The target is NIPSNAP family containing protein.

Target sequence: MKTIQLRTYTIVDGEFDAFLEWWKEWMPRVRAAAGFGIEFAYAVRESNQFVWAVSIEGDEAAFLELESTYMASEGRAEAFAGVPQRVAVSKVGFVEALA

Starting minibinder: GLLEEVKEALRELIEEVFEEFPNSSDPESRVKTFFRLLKELIRENAGNLELAEAIIGAGAIIAKQLKKGLSEEEIEATLDEIIAEALEQESGY

A model of the two together, with the target as the first chain:
């Protein structure tokens, strides 16, 4: 069983390229080290949005448990050290893959 | 409301951690026990995503404080602010 969480961000005006550089530098390896897979990641420049999805092999409870470990991880703390808040609006939720 | 539900759940976890390790000179034991209890709490509340996410966010802050060796009294004194901060986070990316 695979659980997928979709993450849709609206990025702070003027911060889009800095956000993408930071995300590419840190998120794939920090998420993988925590046990997440990345299903996709799209930069939607026309609307200043970033849409991506993370996953695990397990149910929603297992996902949330792993998220708790990730949120407290040293890798995440290192990735976010000194990083200004660049996400203005965030929508996060579990989704079903259709294709 | 949601704030009060999160606060009560986390207070119970904090109390249990300090009851089990009241005189620990090594905060790592408290951190390990806190995470074990936190994961049980998250699993129990997985059907309420809003509550589970708030518990996750506030729990990460509390775990950091435990790792720094803060006392039960010190953590509980800032619990309202910890939970408010966790609820106001726009993204945990």
């Amino acid at each position: 069983m695979k659980t997928i969480q979709l993450r849709t961000y609206t990025i702070v005006d003027g911060e889009f390229d800095a956000f993408l550089e930071w995300w590419k530098e840190w998120m794939p390896r920090v998420r993988a080290a925590a046990g997440f897979g990345i299903e996709f990641a799209y930069a939607v420049r026309e609307s200043n949005q970033f849409v991506w999805a993370v996953s695990i092999e397990g149910d929603e409870a297992a996902f949330l448990e792993l998220e708790s470990t990730y949120m407290a991880s040293e890798g995440r703390a290192e990735a976010f050290a000194g990083v200004p808040q660049r996400v203005a609006v965030s929508k996060v939720g579990f989704v079903e893959a259709l294709a | 409301g949601l704030l009060e539900e999160v606060k009560e759940a986390l207070r119970e976890l904090i109390e249990e951690v300090f009851e089990e390790f009241p005189n620990s000179s090594d905060p790592e034991s408290r951190v390990k026990t806190f995470f074990r209890l936190l994961k049980e709490l998250i699993r129990e509340n997985a059907g309420n995503l809003e509550l589970a996410e708030a518990i996750i966010g506030a729990g990460a802050i509390i775990a950091k404080q435990l790792k720094k060796g803060l006392s039960e009294e010190e953590i509980e004194a800032t619990l309202d602010e910890i939970i408010a901060e966790a609820l106001e986070q726009e993204s945990g990316y």

All structures and binding outcomes here are computational predictions, and none has been measured.

What happens with glutamine in place of the binder's Lys39, aspartate in place of Arg43 and arginine in place of Lys67? Lys39 hydrogen-bonds to the target's Thr69, while Arg43 and Lys67 form salt bridges with its Glu65 and Glu74. The modelled interaction gets much weaker, and the mutant cannot be placed reliably. Aspartate may repel Glu65, though the mutations' effects cannot be separated.

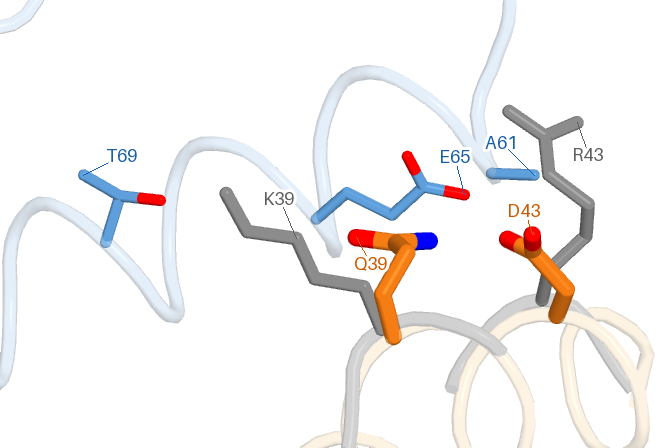
Glutamine and aspartate in place of Lys39 and Arg43, overlaid on the earlier pose, with old side chains gray, new ones orange and target Ala61, Glu65 and Thr69 blue. Dashes in these pictures mark polar contacts in a single prediction; the text follows the consensus of the predictions, so the two can differ.

How about phenylalanine in place of Gly92, in the binder's tail? The glycine only grazes the target's Arg7, Arg31, Tyr70, Met71 and Arg76. This mutation is predicted to be neutral and is not kept. Phe92 rests against Met71 and makes a backbone hydrogen bond to Arg7, so new contacts need not bring a gain.

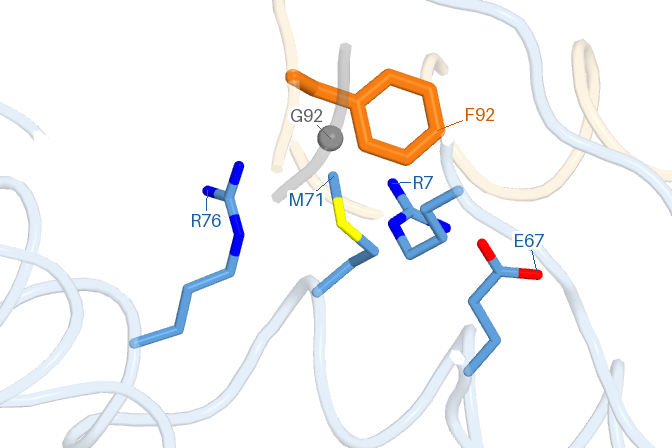
Phenylalanine in place of Gly92, with target Arg7, Glu67, Met71 and Arg76.

What if the binder has asparagine in place of Ile56, isoleucine in place of Gln89 and valine in place of Ser91? Ile56, on helix 3, nestles among the target's Leu64, Glu67, Ser68 and Met71. Gln89 has no steady partner, and Ser91 touches target Val87. The mutant is far less likely to bind, by the model, and its position is uncertain. A polar group at the well-packed position 56 is a plausible but unproven cause.

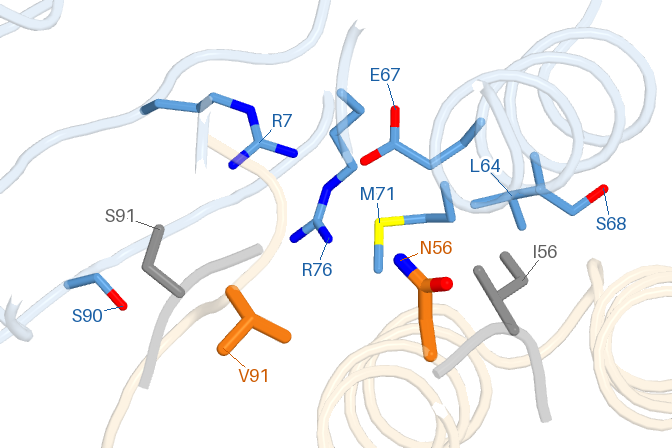
Asparagine and valine in place of Ile56 and Ser91, with target residues including Leu64, Met71 and Ser90.

How does the binder fare with phenylalanine in place of Arg43 and tryptophan in place of both Ser91 and Tyr93? Arg43 pairs with target Glu65, and Ser91 meets target Val87. Tyr93 lies against the target's Tyr9, Phe19, Trp22, Phe80 and Val87, with a hydrogen bond to Gln85 and a backbone one to Tyr70. The combination is expected to hurt badly, and no dependable pose emerges. Losing the salt bridge or crowding the tail could be responsible.

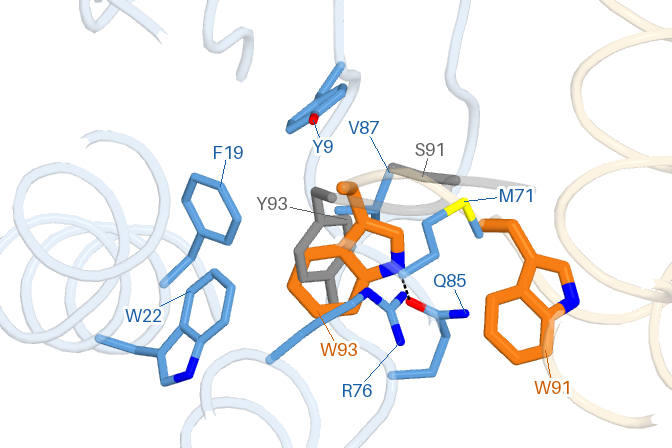
Tryptophan in place of Tyr93 and Ser91, with target residues including Tyr9, Phe19, Trp22 and Val87.

What about leucine in place of the binder's Ile42, lysine in place of Leu49 and threonine in place of Tyr93? Ile42 and Leu49 both touch the target's Leu64, Leu49 also reaches its Phe94, and Tyr93 occupies its aromatic pocket. This mutant is predicted to bind far worse, with no trustworthy arrangement of the complex. Hydrophobic packing may suffer at several sites, so no single mutation can be blamed.

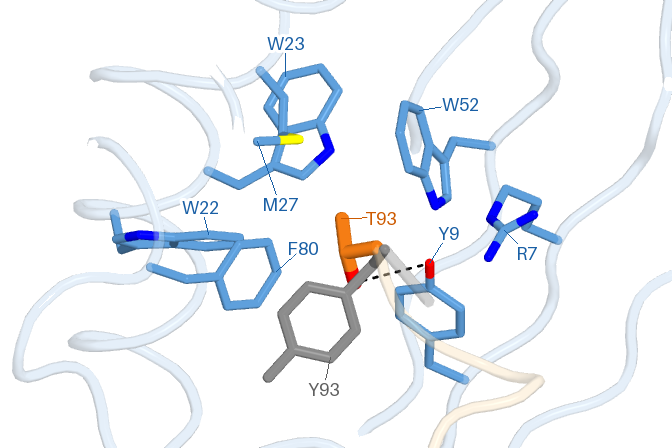
Threonine in place of Tyr93, with target residues including Tyr9, Trp22, Met27 and Phe80.

What does isoleucine in place of Tyr93 do alone? It removes the binder's ring from that pocket, along with the hydroxyl group. The mutation is predicted to be beneficial, and the mutant replaces the starting design as the current lead. Ile93 gives up the target's Phe19 and Gln85 but keeps Tyr9, Trp22, Phe80, Val87 and the bond to Tyr70. It adds packing with Met27 and a backbone hydrogen bond to Arg76. A compact, branched hydrophobe may simply seat better here.

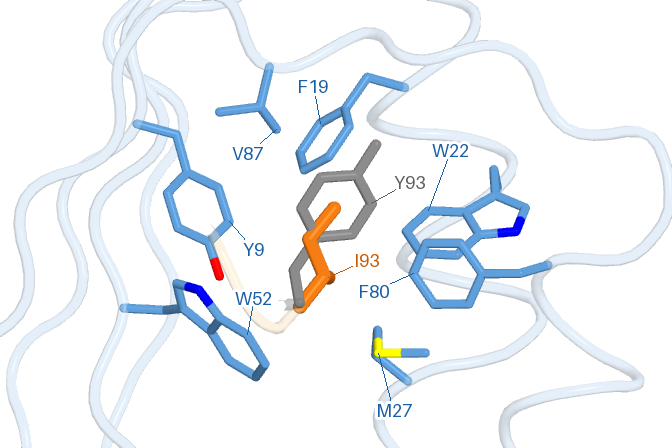
Isoleucine in place of Tyr93, with target residues including Tyr9, Trp22, Met27, Phe80 and Val87.

And glutamate in place of Ile93? In the current lead, this residue sits among the target's aromatic rings, Met27 and Val87. The modelled interaction gets weaker. Glu93 loses the pocket contacts and merely brushes target Ser90, probably because burying a charge in such oily surroundings is costly.

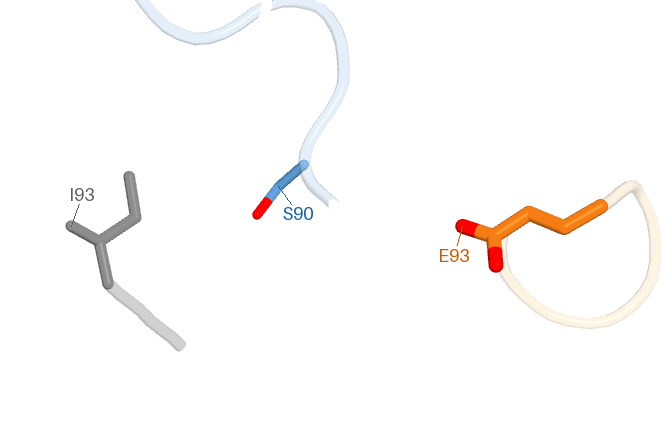
Glutamate in place of Ile93 near target Ser90, with the old binder overlaid on the new pose.

What comes of asparagine in place of Ser91? In the current lead, the serine makes a backbone hydrogen bond to target Arg7. Predicted binding is about the same, so serine stays. Asn91 makes the same bond, which presumably depends little on which of these small polar side chains is present.

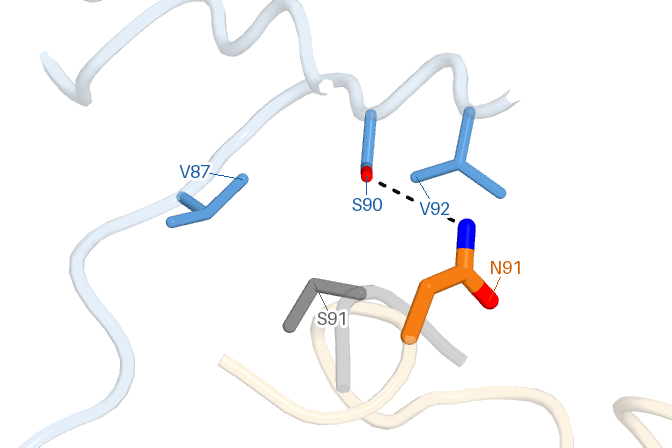
Asparagine in place of Ser91, with target Val87, Ser90 and Val92.

What is the effect of serine in place of Ala52? This alanine, on the binder's helix 3, makes only glancing contact with target Leu64. The mutation is predicted to be strongly deleterious. Ser52 touches Leu64 just as lightly, so the contacts do not explain the result.

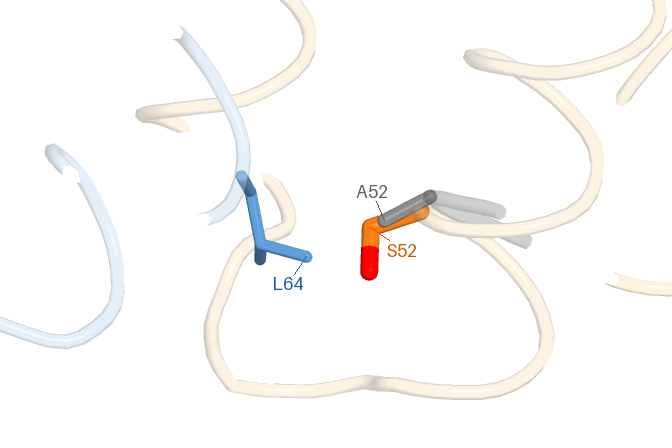
Serine in place of Ala52, beside target Leu64.

How does serine in place of Ile42 play out? The isoleucine extends from the binder's helix 2 to lean on target Leu64. By the model, the mutant is much less likely to bind, and it has no reliable pose. A small polar side chain probably cannot supply the same hydrophobic cover for Leu64.

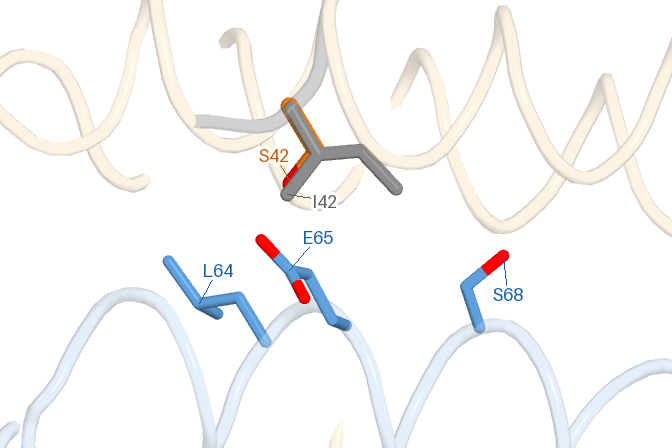
Serine in place of Ile42, overlaid on the earlier pose, with target Leu64, Glu65 and Ser68.

What follows from asparagine in place of Leu49? In the current lead, this leucine rests on target Phe94. The change is expected to hurt. Asn49 hydrogen-bonds to the backbone of target Val92, which apparently does not repay the lost packing against the aromatic ring.

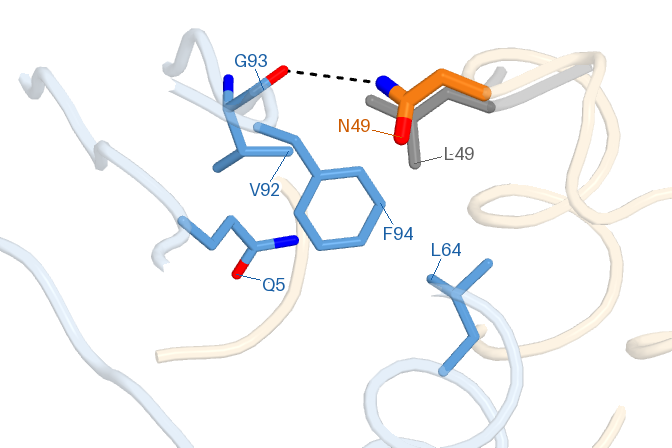
Asparagine in place of Leu49, with target Gln5, Leu64, Val92, Gly93 and Phe94.

What if the binder carries leucine in place of Lys39, valine in place of Ile56 and glutamate in place of Ser91? Lys39 lies along target Glu65 and bonds to Thr69, Ile56 covers the target's Leu64, Glu67, Ser68 and Met71, and Ser91 bonds to target Arg7. The modelled interaction gets far weaker. Leu39 keeps only Glu65, Val56 loses Leu64 and Met71, and Glu91 just skims Arg7 and Ser90. The binder's Ala52 and Glu53 now meet Leu64, but the combined losses seem to outweigh that.

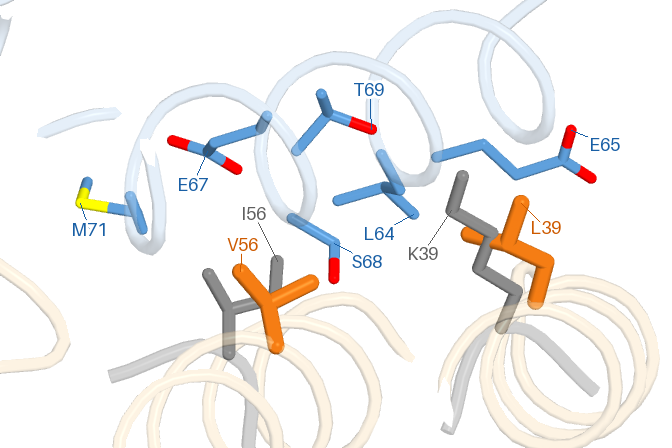
Valine and leucine in place of Ile56 and Lys39, with target residues including Leu64, Glu65, Thr69 and Met71.

How about arginine in place of the binder's Lys39? The lysine contacts the target's Glu65 and Thr69, and the swap preserves its charge. The mutant is predicted to bind worse. Like leucine, arginine retains Glu65 but drops the hydrogen bond to Thr69, suggesting that lysine's reach and shape matter beyond charge alone.

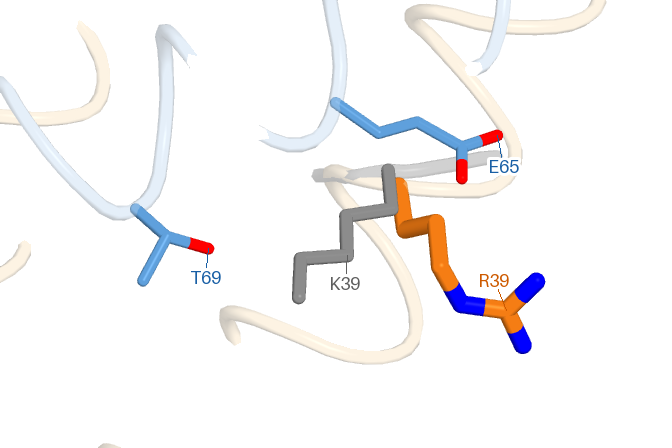
Arginine in place of Lys39, with target Glu65 and Thr69.

What does phenylalanine in place of the binder's Ile93 bring? Isoleucine contacts the target's Tyr9, Trp22, Met27, Phe80 and Val87, with backbone bonds to Tyr70 and Arg76. The mutation is predicted to be deleterious. Phe93 loses Trp22, Met27 and the Arg76 bond, although binder Arg43 gains contact with target Ala61. As with tyrosine, a flat ring seems to fit this pocket less well than a branched chain.

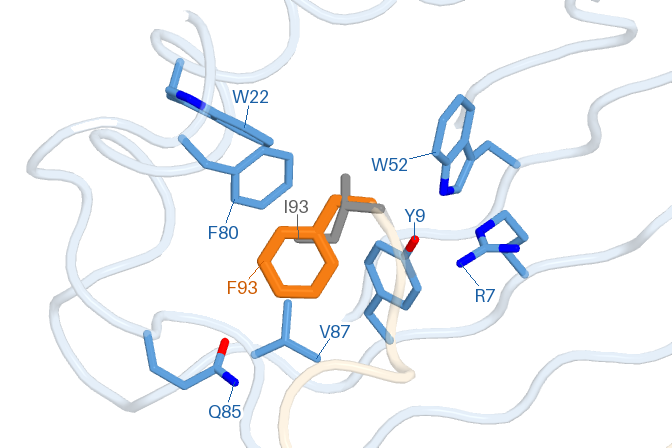
Phenylalanine in place of Ile93, with target residues including Tyr9, Trp22, Phe80 and Val87.

What happens with methionine in place of Phe35? This ring on the binder's helix 2 sits against target Ala72. The change is expected to help and joins Ile93 in the current lead. Met35 still touches Ala72, while binder Ser91 gains a hydrogen bond to target Arg7. A flexible side chain may settle more easily here, though the local contacts show no clear cause.

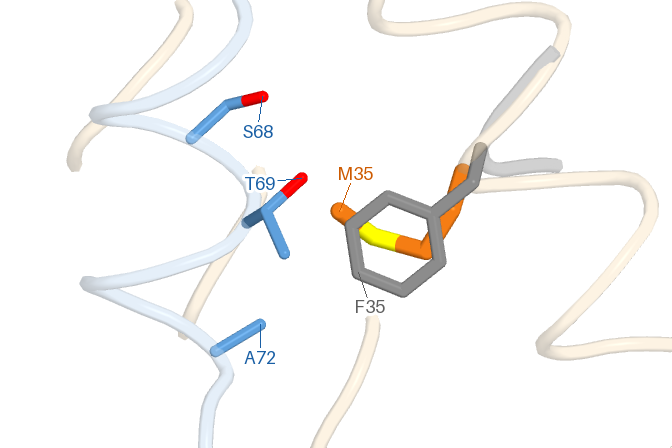
Methionine in place of Phe35, with target Ser68, Thr69 and Ala72.

How does the binder respond to lysine in place of Ser29, tyrosine in place of Glu53 and valine in place of Ala63? Ser29 has no consistent target contact, and Ala63 scarcely reaches target Ala72. Glu53 bonds to the target's Gln5 and touches its Val92, but sits near the likewise negative Glu67. The modelled interaction gets stronger, and all three mutations enter the current lead.

Tyr53 hydrogen-bonds to Gln5 and Glu67 and lies against Leu64 and Glu67. Val63 packs against Ala72, and Lys29 still lacks a steady partner. Meanwhile, the binder's Met35 leaves Ala72 and its Ser91 loses the Arg7 bond. Turning charge repulsion into a hydrogen bond is a plausible explanation, but none of these mutations is tested alone.

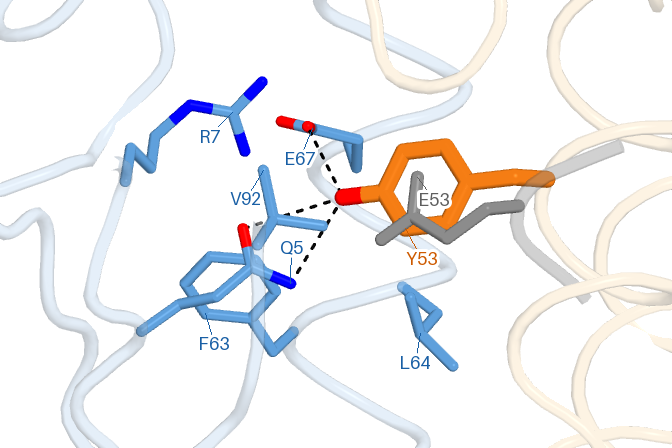
Tyrosine in place of Glu53, with target residues including Gln5, Leu64, Glu67 and Val92.

What does phenylalanine in place of the binder's Arg43 do by itself? The arginine touches the target's Ala61 and forms a salt bridge with its Glu65. This mutant is predicted to bind much worse. Phe43 keeps Ala61 but cannot pair with Glu65, which points to the lost salt bridge as the likely cause.

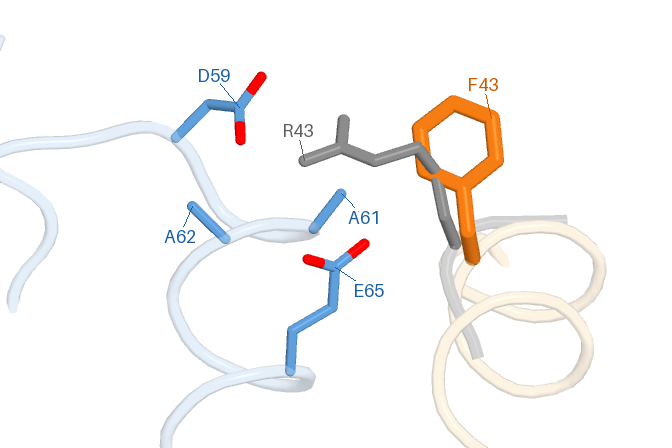
Phenylalanine in place of Arg43, with target Asp59, Ala61, Ala62 and Glu65.

The best design overall carries Lys29, Met35, Tyr53, Val63 and Ile93. It is predicted to bind far better than the starting design, and its interface is modelled with confidence.

Final sequence: GLLEEVKEALRELIEEVFEEFPNSSDPEKRVKTFMRLLKELIRENAGNLELAYAIIGAGAIIVKQLKKGLSEEEIEATLDEIIAEALEQESGI

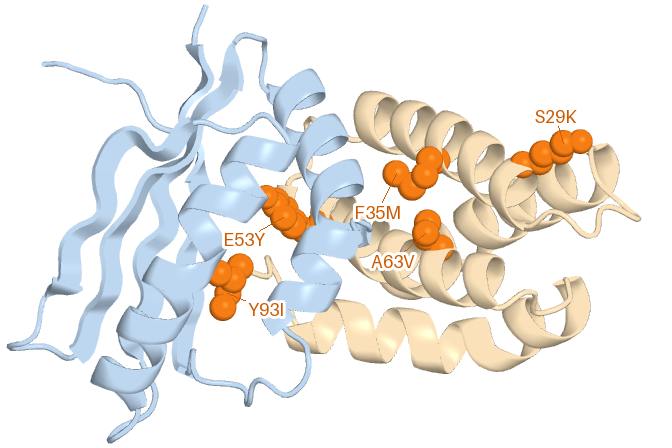
The whole final complex, with the target pale blue, the binder pale orange and side chains that differ from the start as orange spheres.

Against this target, the predictions favor hydrophobic cover along the helix bearing Leu64, Met71 and Ala72, supplied by the binder's Ile42, Leu49, Ile56, Ala60 and Val63, with methionine preferred to phenylalanine at position 35. They also favor matched polar partners around that patch: binder Arg43 and Lys67 for target Glu65 and Glu74, and binder Lys39 for target Thr69. An uncharged hydrogen-bond donor such as the binder's Tyr53 appears to suit target Glu67, though the evidence for it and Val63 comes from a combined mutant. At the binder's tail, isoleucine is the best residue tried at position 93, filling the target pocket of Tyr9, Trp22, Met27, Phe80 and Val87, while positions 91 and 92 tolerate some change.

The predictions disfavor polar replacements at binder positions 42, 49 and 52, a negative charge or an aromatic ring in place of Ile93, and swaps at positions 39 and 43 that give up the hydrogen bond to target Thr69 or the salt bridge with target Glu65.